Mutating a minibinder against a 4-vinyl reductase 4VR domain-containing protein from Geobacteraceae

Target sequence: MLVVGKPAPDQAQQIERGAMGQKLVESLRIREPQDVFTRFSESFAIVRWNIRPAEGGFAAEADYCALSSQAKMMGAPSPCRHYCLEALAEAVQALSSKSRFKVCETLWEGERCRVEVT

Starting binder: SSSSSKAKKSFEKMFKSMIKGVKKKLKKAKKEAKSNSTEEIKKKIKEYKDLIKELEKFKDFFLSLYDD

Computed backbone of the complex, before any changes:
């Protein structure tokens, strides 16, 4: 895709997906991919992401999330991949379009949420 | 597009249901506290109130991401 005039990622004509990530970045004043996770944690006390070193980038981990916990208790569908992690992935890619966003584990199925960004 | 509007409505419905569930737990804890007000019950009440506040904030923020 050719981005004429090379504006900030928030002006790239993407379908709905890219617009949401750019809005998240702008609203939380995020400048670096790892800050997507730490600023999210600072803004909403529903999850606490911790940044860890990882080969080629970083990992973000959380050992508790109120969204996952409450959804499980009420028998609701998982909020993790479609509501939380999709938004975070879009935000990371808005800041660094070539970064890979890999969901390694979620509290829905495992012992933690773990994302690797490379 | 209608898929974006459908995603927004699905998100809103899920979060409203989640918040309603926590509000029911809060109501039950407040009722129990009237007859047996322990430090444990008081802590749960505060935790539920705080959780509702954070879920409302999160819901409102994310709903705004669907608006242009």
């Amino acid at each position: 895709m050719l981005v004429v005039g090379k504006p900030a990622p928030d002006q790239a004509q993407q379908i709905e997906r890219g617009a949401m990530g750019q809005k998240l970045v702008e609203s939380l004043r995020i400048r670096e991919p790892q800050d997507v996770f730490t600023r999210f944690s600072e803004s909403f006390a529903i999850v606490r992401w911790n940044i860890r070193p990882a080969e080629g980038g970083f990992a973000a981990e959380a050992d508790y999330c109120a969204l996952s916990s409450q959804a499980k208790m009420m028998g609701a569908p998982s909020p993790c991949r479609h509501y939380c992690l999709e938004a975070l992935a879009e935000a990371v890619q808005a800041l660094s379009s070539k970064s890979r966003f890999k969901v390694c584990e979620t509290l829905w199925e495992g012992e933690r949420c773990r994302v690797e960004v490379t | 597009s209608s898929s974006s509007s459908k995603a927004k409505k699905s998100f809103e419905k899920m979060f409203k249901s989640m918040i309603k569930g926590v509000k029911k737990k809060l109501k039950k804890a407040k009722k129990e506290a009237k007859s047996n007000s322990t430090e444990e019950i008081k802590k749960k009440i505060k935790e539920y109130k705080d959780l509702i506040k954070e879920l409302e904030k999160f819901k409102d923020f994310f709903l705004s991401l669907y608006d242009d």

All structures and binding effects described here come from prediction, not from measurement.

Trial 1. The starting binder, our first template, receives S10P, L65K and D67E. Ser10 in helix 1 hydrogen-bonds to target Tyr83, Leu65 in helix 2 rests against target Met20, Lys23 and Leu24, and the backbones of Leu65 and loop residue Asp67 hydrogen-bond to Lys23. Predicted affinity falls. Those hydrogen bonds disappear, and Lys65 keeps only Met20. A positive charge may sit poorly beside Lys23, and proline may strain the helix.

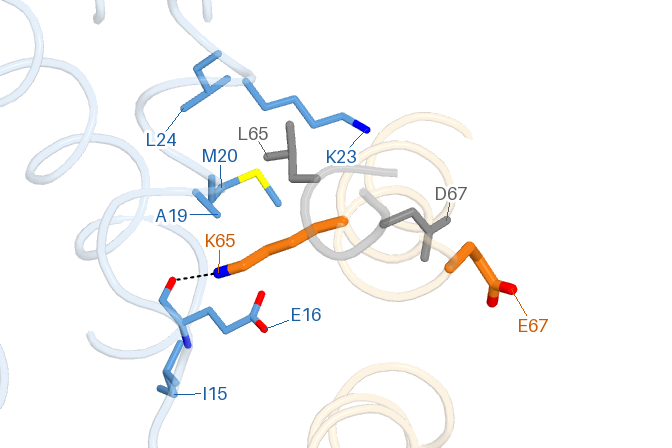
L65K and D67E near target Met20, Lys23 and Leu24, with old side chains gray, new ones orange and target residues blue. Here and below, any dashes link polar atoms that lie close in one sampled model; some don't hold up in repeat predictions, and the text doesn't count them.

Trial 2. F58N and L65F both alter helix 2, where Phe58 lies against target Phe40, Phe44, Ile46 and Leu67, and Leu65 against Met20, Lys23 and Leu24. The calculation strongly disfavors the pair and finds no reliable placement for the binder. Small, polar asparagine probably cannot fill that hydrophobic patch, though Phe65 may contribute.

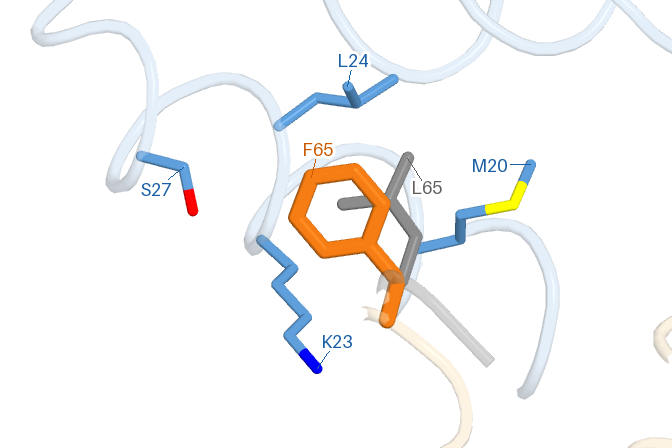
L65F with target Met20, Lys23, Leu24 and Ser27.

Trial 3. L55M, K57H and F62Q are all in helix 2. Leu55 grazes target Ile46 and Leu67, Lys57 touches Phe44 and hydrogen-bonds to the Ser43 backbone, and Phe62 contacts Leu24, Phe40 and Ala87. Computed binding goes down. His57 loses the hydrogen bond, and Met55 and Gln62 only brush the target. Putting a polar amide on a hydrophobic surface is a plausible cost.

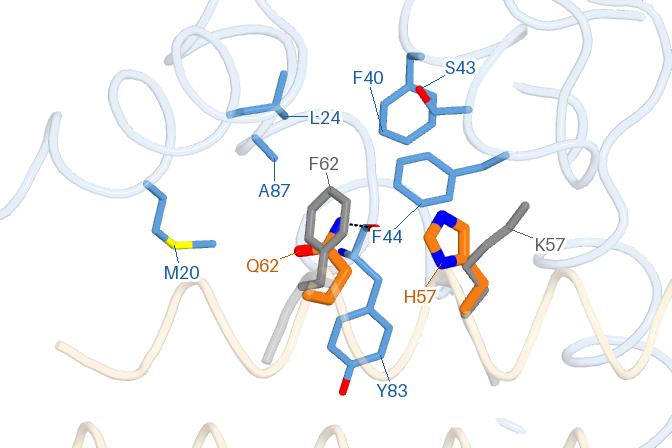
F62Q and K57H with target Leu24, Phe40, Ser43, Phe44 and Ala87.

Trial 4. F15W enlarges a helix 1 ring that leans on target Leu67. The mutation is expected to hurt. Trp15 touches the same residue, so the contacts offer no explanation; the indole may simply be too bulky.

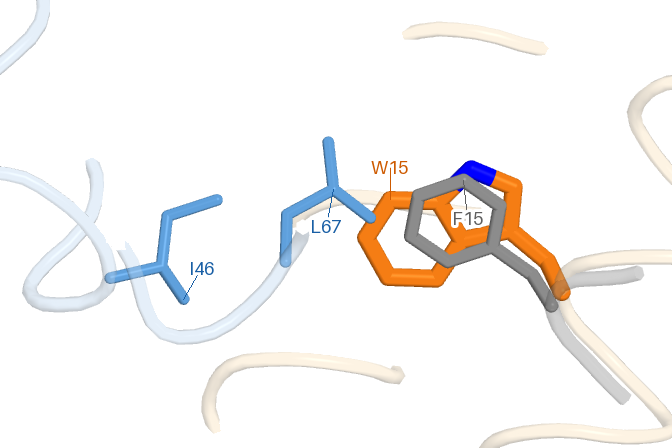
F15W with target Ile46 and Leu67.

Trial 5. V22L in helix 1 accompanies E54V and F61H in helix 2. Val22 touches target Gln70, Glu54 hydrogen-bonds to the Ala45 backbone, and Phe61 covers Leu24, Ser27, Leu28 and Phe44. This variant is less likely to bind, by the model. Leu22 keeps Gln70, while Val54 trades the hydrogen bond for contact with Ile46. His61 hydrogen-bonds to Ser27 but leaves both leucines, probably a poor exchange.

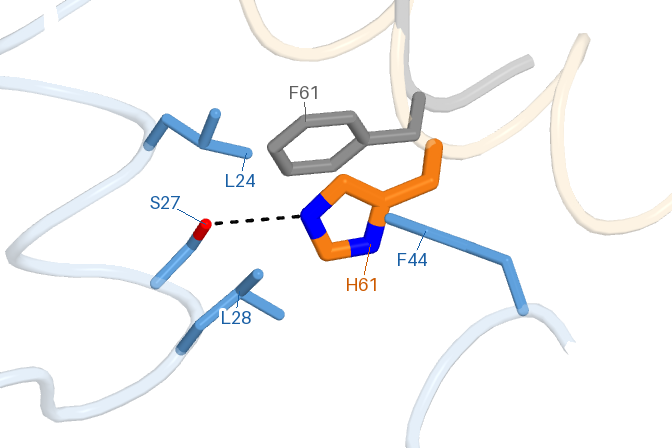
F61H with target Leu24, Ser27, Leu28 and Phe44.

Trial 6. Y66F removes the hydroxyl from a helix 2 residue resting on target Met20. Predicted affinity holds about level, and the template stays. Phe66 still meets Met20, suggesting that the ring is enough.

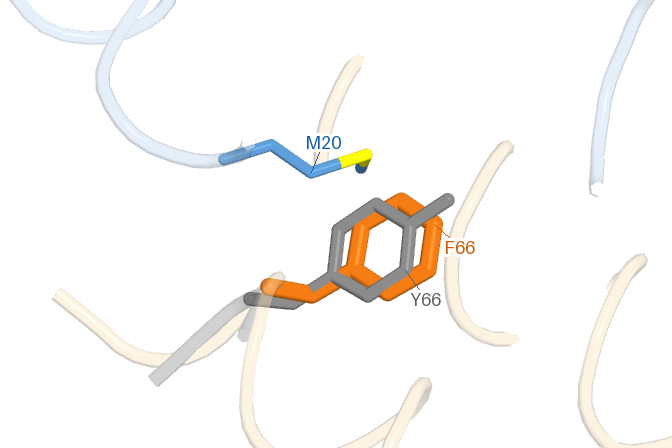
Y66F with target Met20.

Trial 7. F11L replaces a helix 1 ring that lies against target Tyr83. Computed binding goes up, and Leu11 enters the template. It retains Tyr83, which binder Phe62 now also reaches, although a few contacts lapse elsewhere. The smaller side chain may let the helices settle better around that tyrosine.

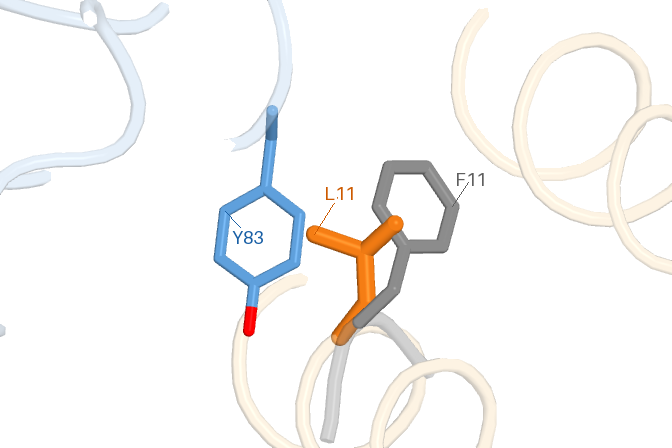
F11L with target Tyr83.

Trial 8. F58M and F62M replace helix 2 rings, the first touching target Phe40, Phe44 and Ile46, the second Tyr83, Cys84 and Ala87. The calculation is roughly indifferent, so neither is kept. Met58 preserves its partners and Met62 shifts to Phe40. Flexible hydrophobic chains can apparently stand in for these rings.

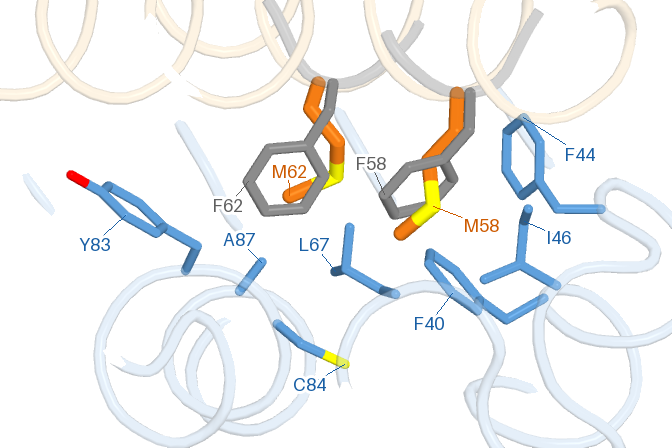
F58M and F62M with target Phe40, Phe44, Ile46, Tyr83, Cys84 and Ala87.

Trial 9. F58P and S64G change helix 2 at Phe58, which contacts target Phe40, Phe44 and Ile46, and at Ser64, which skims Lys23. Predicted affinity falls sharply. Pro58 no longer reaches Phe40, though the Gly64 backbone hydrogen-bonds to Lys23. Both proline and glycine tend to destabilize helices, which probably compounds the lost bulk.

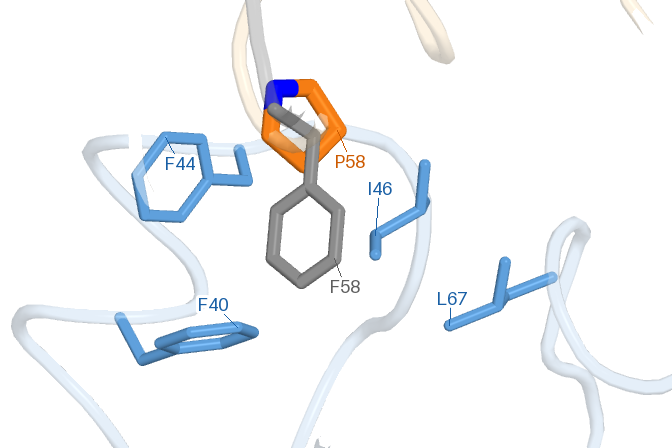
F58P with target Phe40, Phe44, Ile46 and Leu67.

Trial 10. M14Y is paired with D68N. Met14 in helix 1 touches target Pro79, while the terminal Asp68 hardly meets Lys23. The calculation favors the pair, and both join the template. Tyr14 spreads across target Ala76, Pro77, Pro79 and Tyr83 and hydrogen-bonds to the Pro77 backbone; Asn68 has no lasting contact. Aromatic rings stack well on prolines, making Tyr14 the likelier contributor, though it is not tested alone.

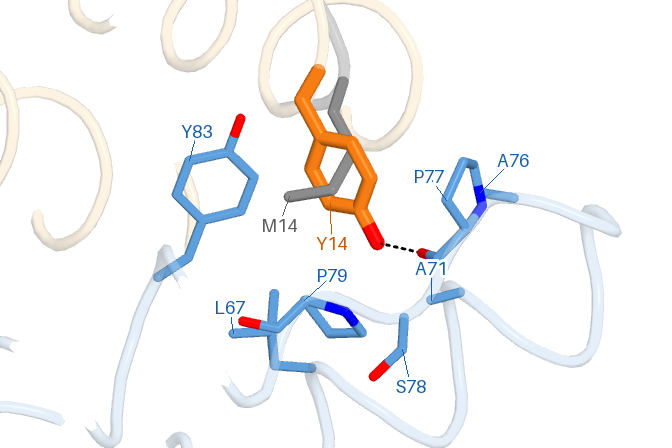
M14Y with target Ala76, Pro77, Pro79 and Tyr83.

Trial 11. F15M and M18L sit in helix 1, where Phe15 contacts target Leu67 and Tyr83, and Met18 contacts Leu67, Gln70, Ala71 and Met74. Computed binding barely moves, and the template stands. Met15 keeps Leu67, and Leu18 keeps Ala71 and Met74. Those remaining hydrophobic contacts seem to suffice.

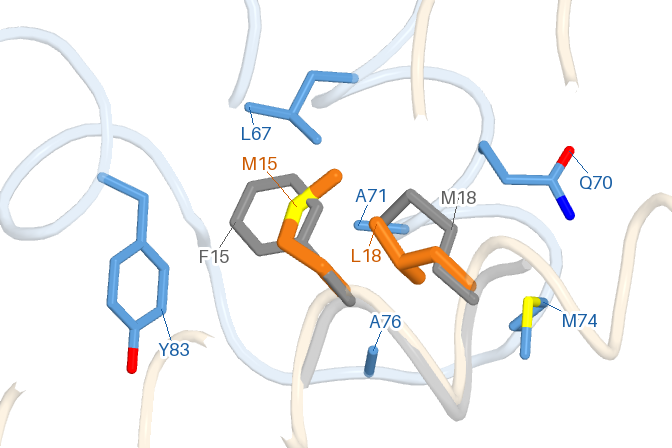
M18L and F15M with target Leu67, Gln70, Ala71, Met74 and Tyr83.

Trial 12. L51M and F62H modify helix 2, where Leu51 touches target Gln70 and Phe62 touches Phe40, Tyr83 and Ala87. The pair is expected to hurt. Met51 retains Gln70. His62 keeps Phe40 and hydrogen-bonds to the Tyr83 backbone, but loses its packing against Tyr83 and Ala87. As with glutamine, polarity seems ill-suited to position 62.

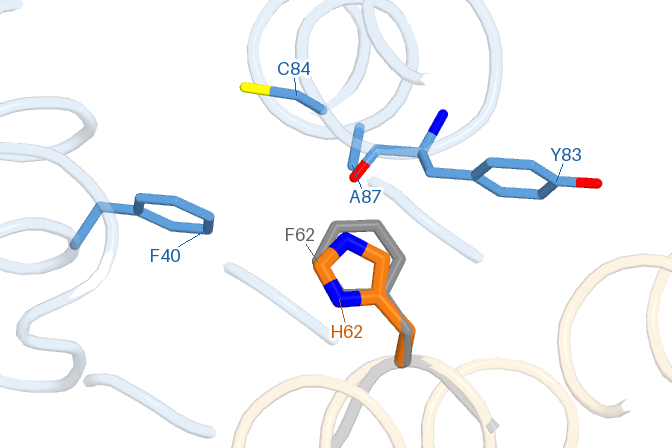
F62H with target Phe40, Tyr83, Cys84 and Ala87.

Trial 13. S10L, Y14F and M18I all lie in helix 1. Ser10 grazes target Tyr83, Tyr14 covers the Pro77 loop and hydrogen-bonds to it, and Met18 spans Leu67, Gln70, Ala71 and Met74. Predicted affinity falls. Leu10 adds little, Phe14 loses the hydrogen bond and shifts toward Leu67 and Ala71, and Ile18 keeps only Gln70 and Ala71. The missing hydroxyl and the shorter, branched isoleucine may both matter.

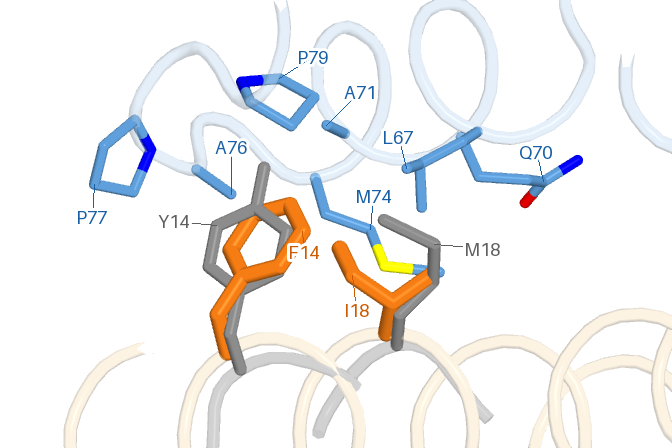
Y14F and M18I with target Leu67, Gln70, Ala71, Met74, Pro77 and Pro79.

Trial 14. S3E adds a charge early in helix 1, where Ser3 has no persistent target contact. Computed binding is essentially unchanged, and the mutation is dropped. Glu3 also stays clear of the target, which probably explains the indifference.

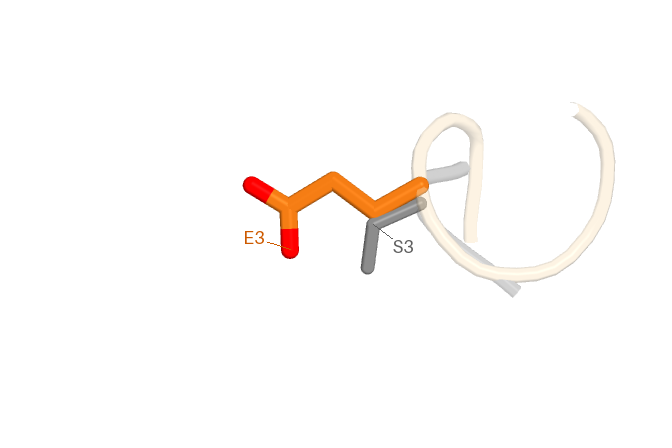
S3E, with no target residue near enough to draw.

Trial 15. L11Y, Y14M and M18F rework helix 1. Leu11 touches target Tyr83, Tyr14 holds the Pro77 loop, and Met18 lies along Leu67, Gln70, Ala71 and Met74. The variant is far less likely to bind, by the model. Tyr11 adds a hydrogen bond to the target's His82 backbone and Phe18 keeps the methionine's partners, but Met14 loses Ala76 and Pro77. Releasing that loop, and possibly crowding at 11 and 18, could account for the drop.

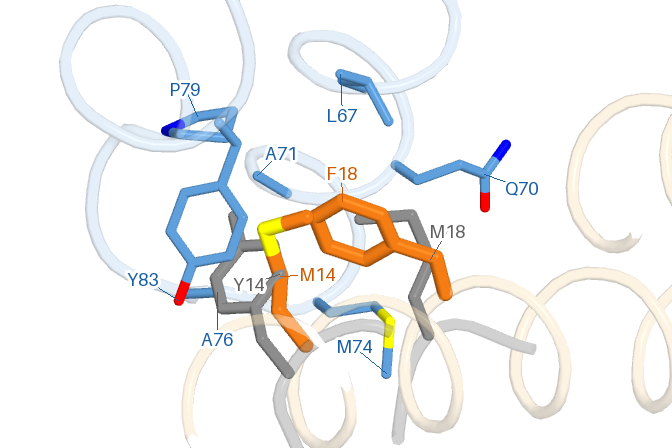
M18F and Y14M with target Leu67, Gln70, Ala71, Met74, Ala76, Pro79 and Tyr83.

Trial 16. F15M and K16D in helix 1 come with F58Y in helix 2. Phe15 touches target Leu67 and Tyr83, Lys16 has no regular partner, and Phe58 contacts Phe40, Phe44, Ile46 and Leu67. Predicted affinity rises, and all three enter the template. Met15 keeps Leu67, and Asp16 stays off the target. Tyr58 retains the hydrophobic contacts and adds a hydrogen bond to the Tyr83 backbone, a plausible but unisolated source of the gain.

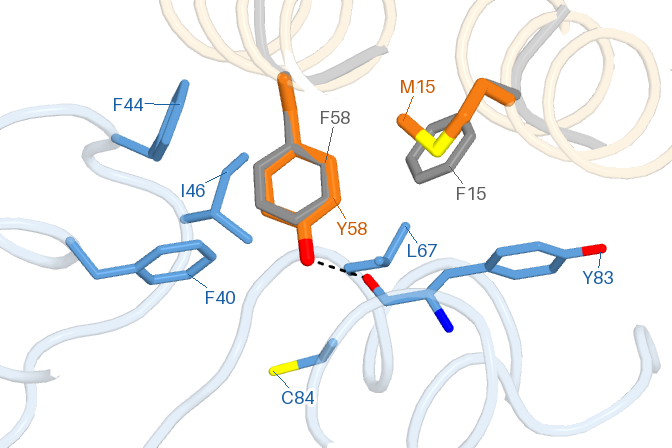
F58Y and F15M with target Phe40, Phe44, Ile46, Leu67 and Tyr83.

Trial 17. S3E, S4K and S17M replace helix 1 serines, of which only Ser17 even grazes the target, at Met74. The calculation shows no clear preference, leaving the template as it is. Met17 reaches target Ala76, while Glu3 and Lys4 brush Gln13 and Glu16, respectively. These contacts are probably too peripheral to matter.

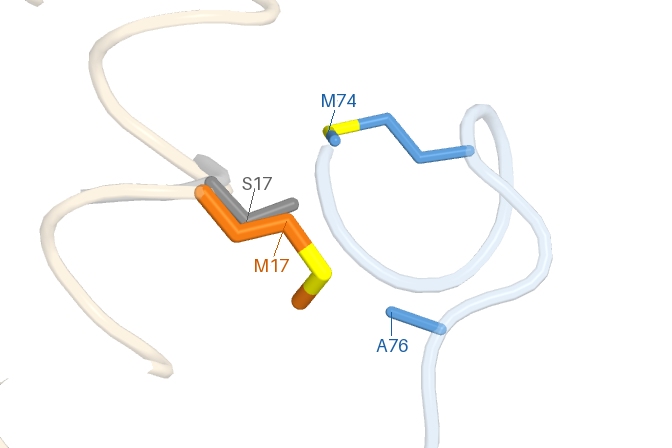
S17M with target Met74 and Ala76.

Trial 18. Y14F and M18F in helix 1 are combined with L65F in helix 2. Tyr14 hydrogen-bonds to the target's Pro77 backbone, Met18 contacts Gln70, Ala71 and Met74, and Leu65 contacts Met20, Lys23 and Leu24. Computed binding goes down steeply. Phe14 loses Pro77, while Phe18 and Phe65 keep their predecessors' partners, with Phe18 adding Leu67. The lost hydrogen bond and the added bulk are both possible causes.

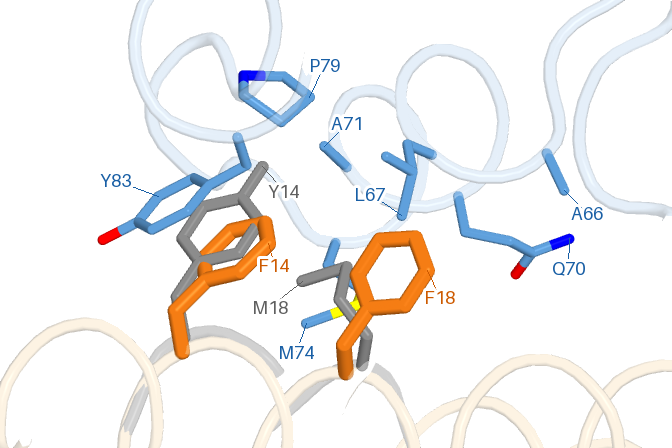
M18F and Y14F with target Leu67, Gln70, Ala71, Met74, Pro79 and Tyr83.

The best design is the template from trial 16, carrying F11L, M14Y, F15M, K16D, F58Y and D68N. Its interface is confidently modelled, and its predicted binding is far better than the starting binder's.

Final binder: SSSSSKAKKSLEKYMDSMIKGVKKKLKKAKKEAKSNSTEEIKKKIKEYKDLIKELEKYKDFFLSLYDN

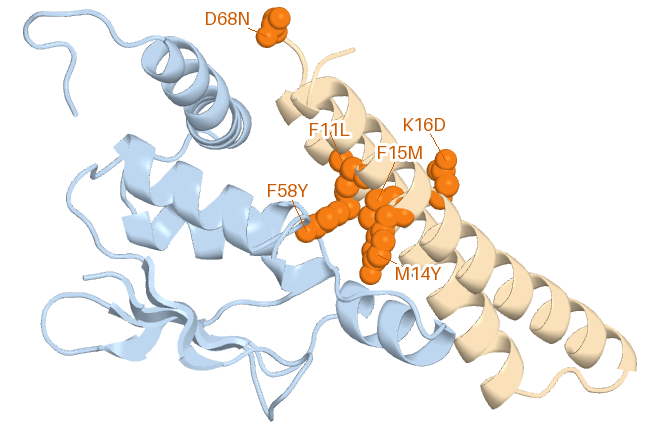
The final complex, with the target pale blue, the binder pale orange and side chains that differ from the start as orange spheres.

For this target, the predictions favor a hydrophobic face across both binder helices, with hydrogen bonds that add to packing rather than replace it. Helix 1 does best with leucine at 11 against target Tyr83 and tyrosine at 14 on the Pro77 loop. Methionine or phenylalanine suits 15 against target Leu67, and methionine or leucine suits 18 against Ala71 and Met74.

Helix 2 needs a large, mostly hydrophobic residue at 58 for target Phe40, Phe44 and Ile46, with tyrosine also reaching the Tyr83 backbone. Phe61, Leu65 and phenylalanine or methionine at 62 cover the neighboring hydrophobic surface, while Glu54 and Lys57 hydrogen-bond to the backbone of target Ala45 and Ser43.

The calculations argue against tryptophan at 15. With less certainty, because these mutations come in groups, they also disfavor asparagine at 58, polar residues at 61, 62 or 65, phenylalanine at 18 or 65, proline within a helix and loss of the Tyr14 hydroxyl.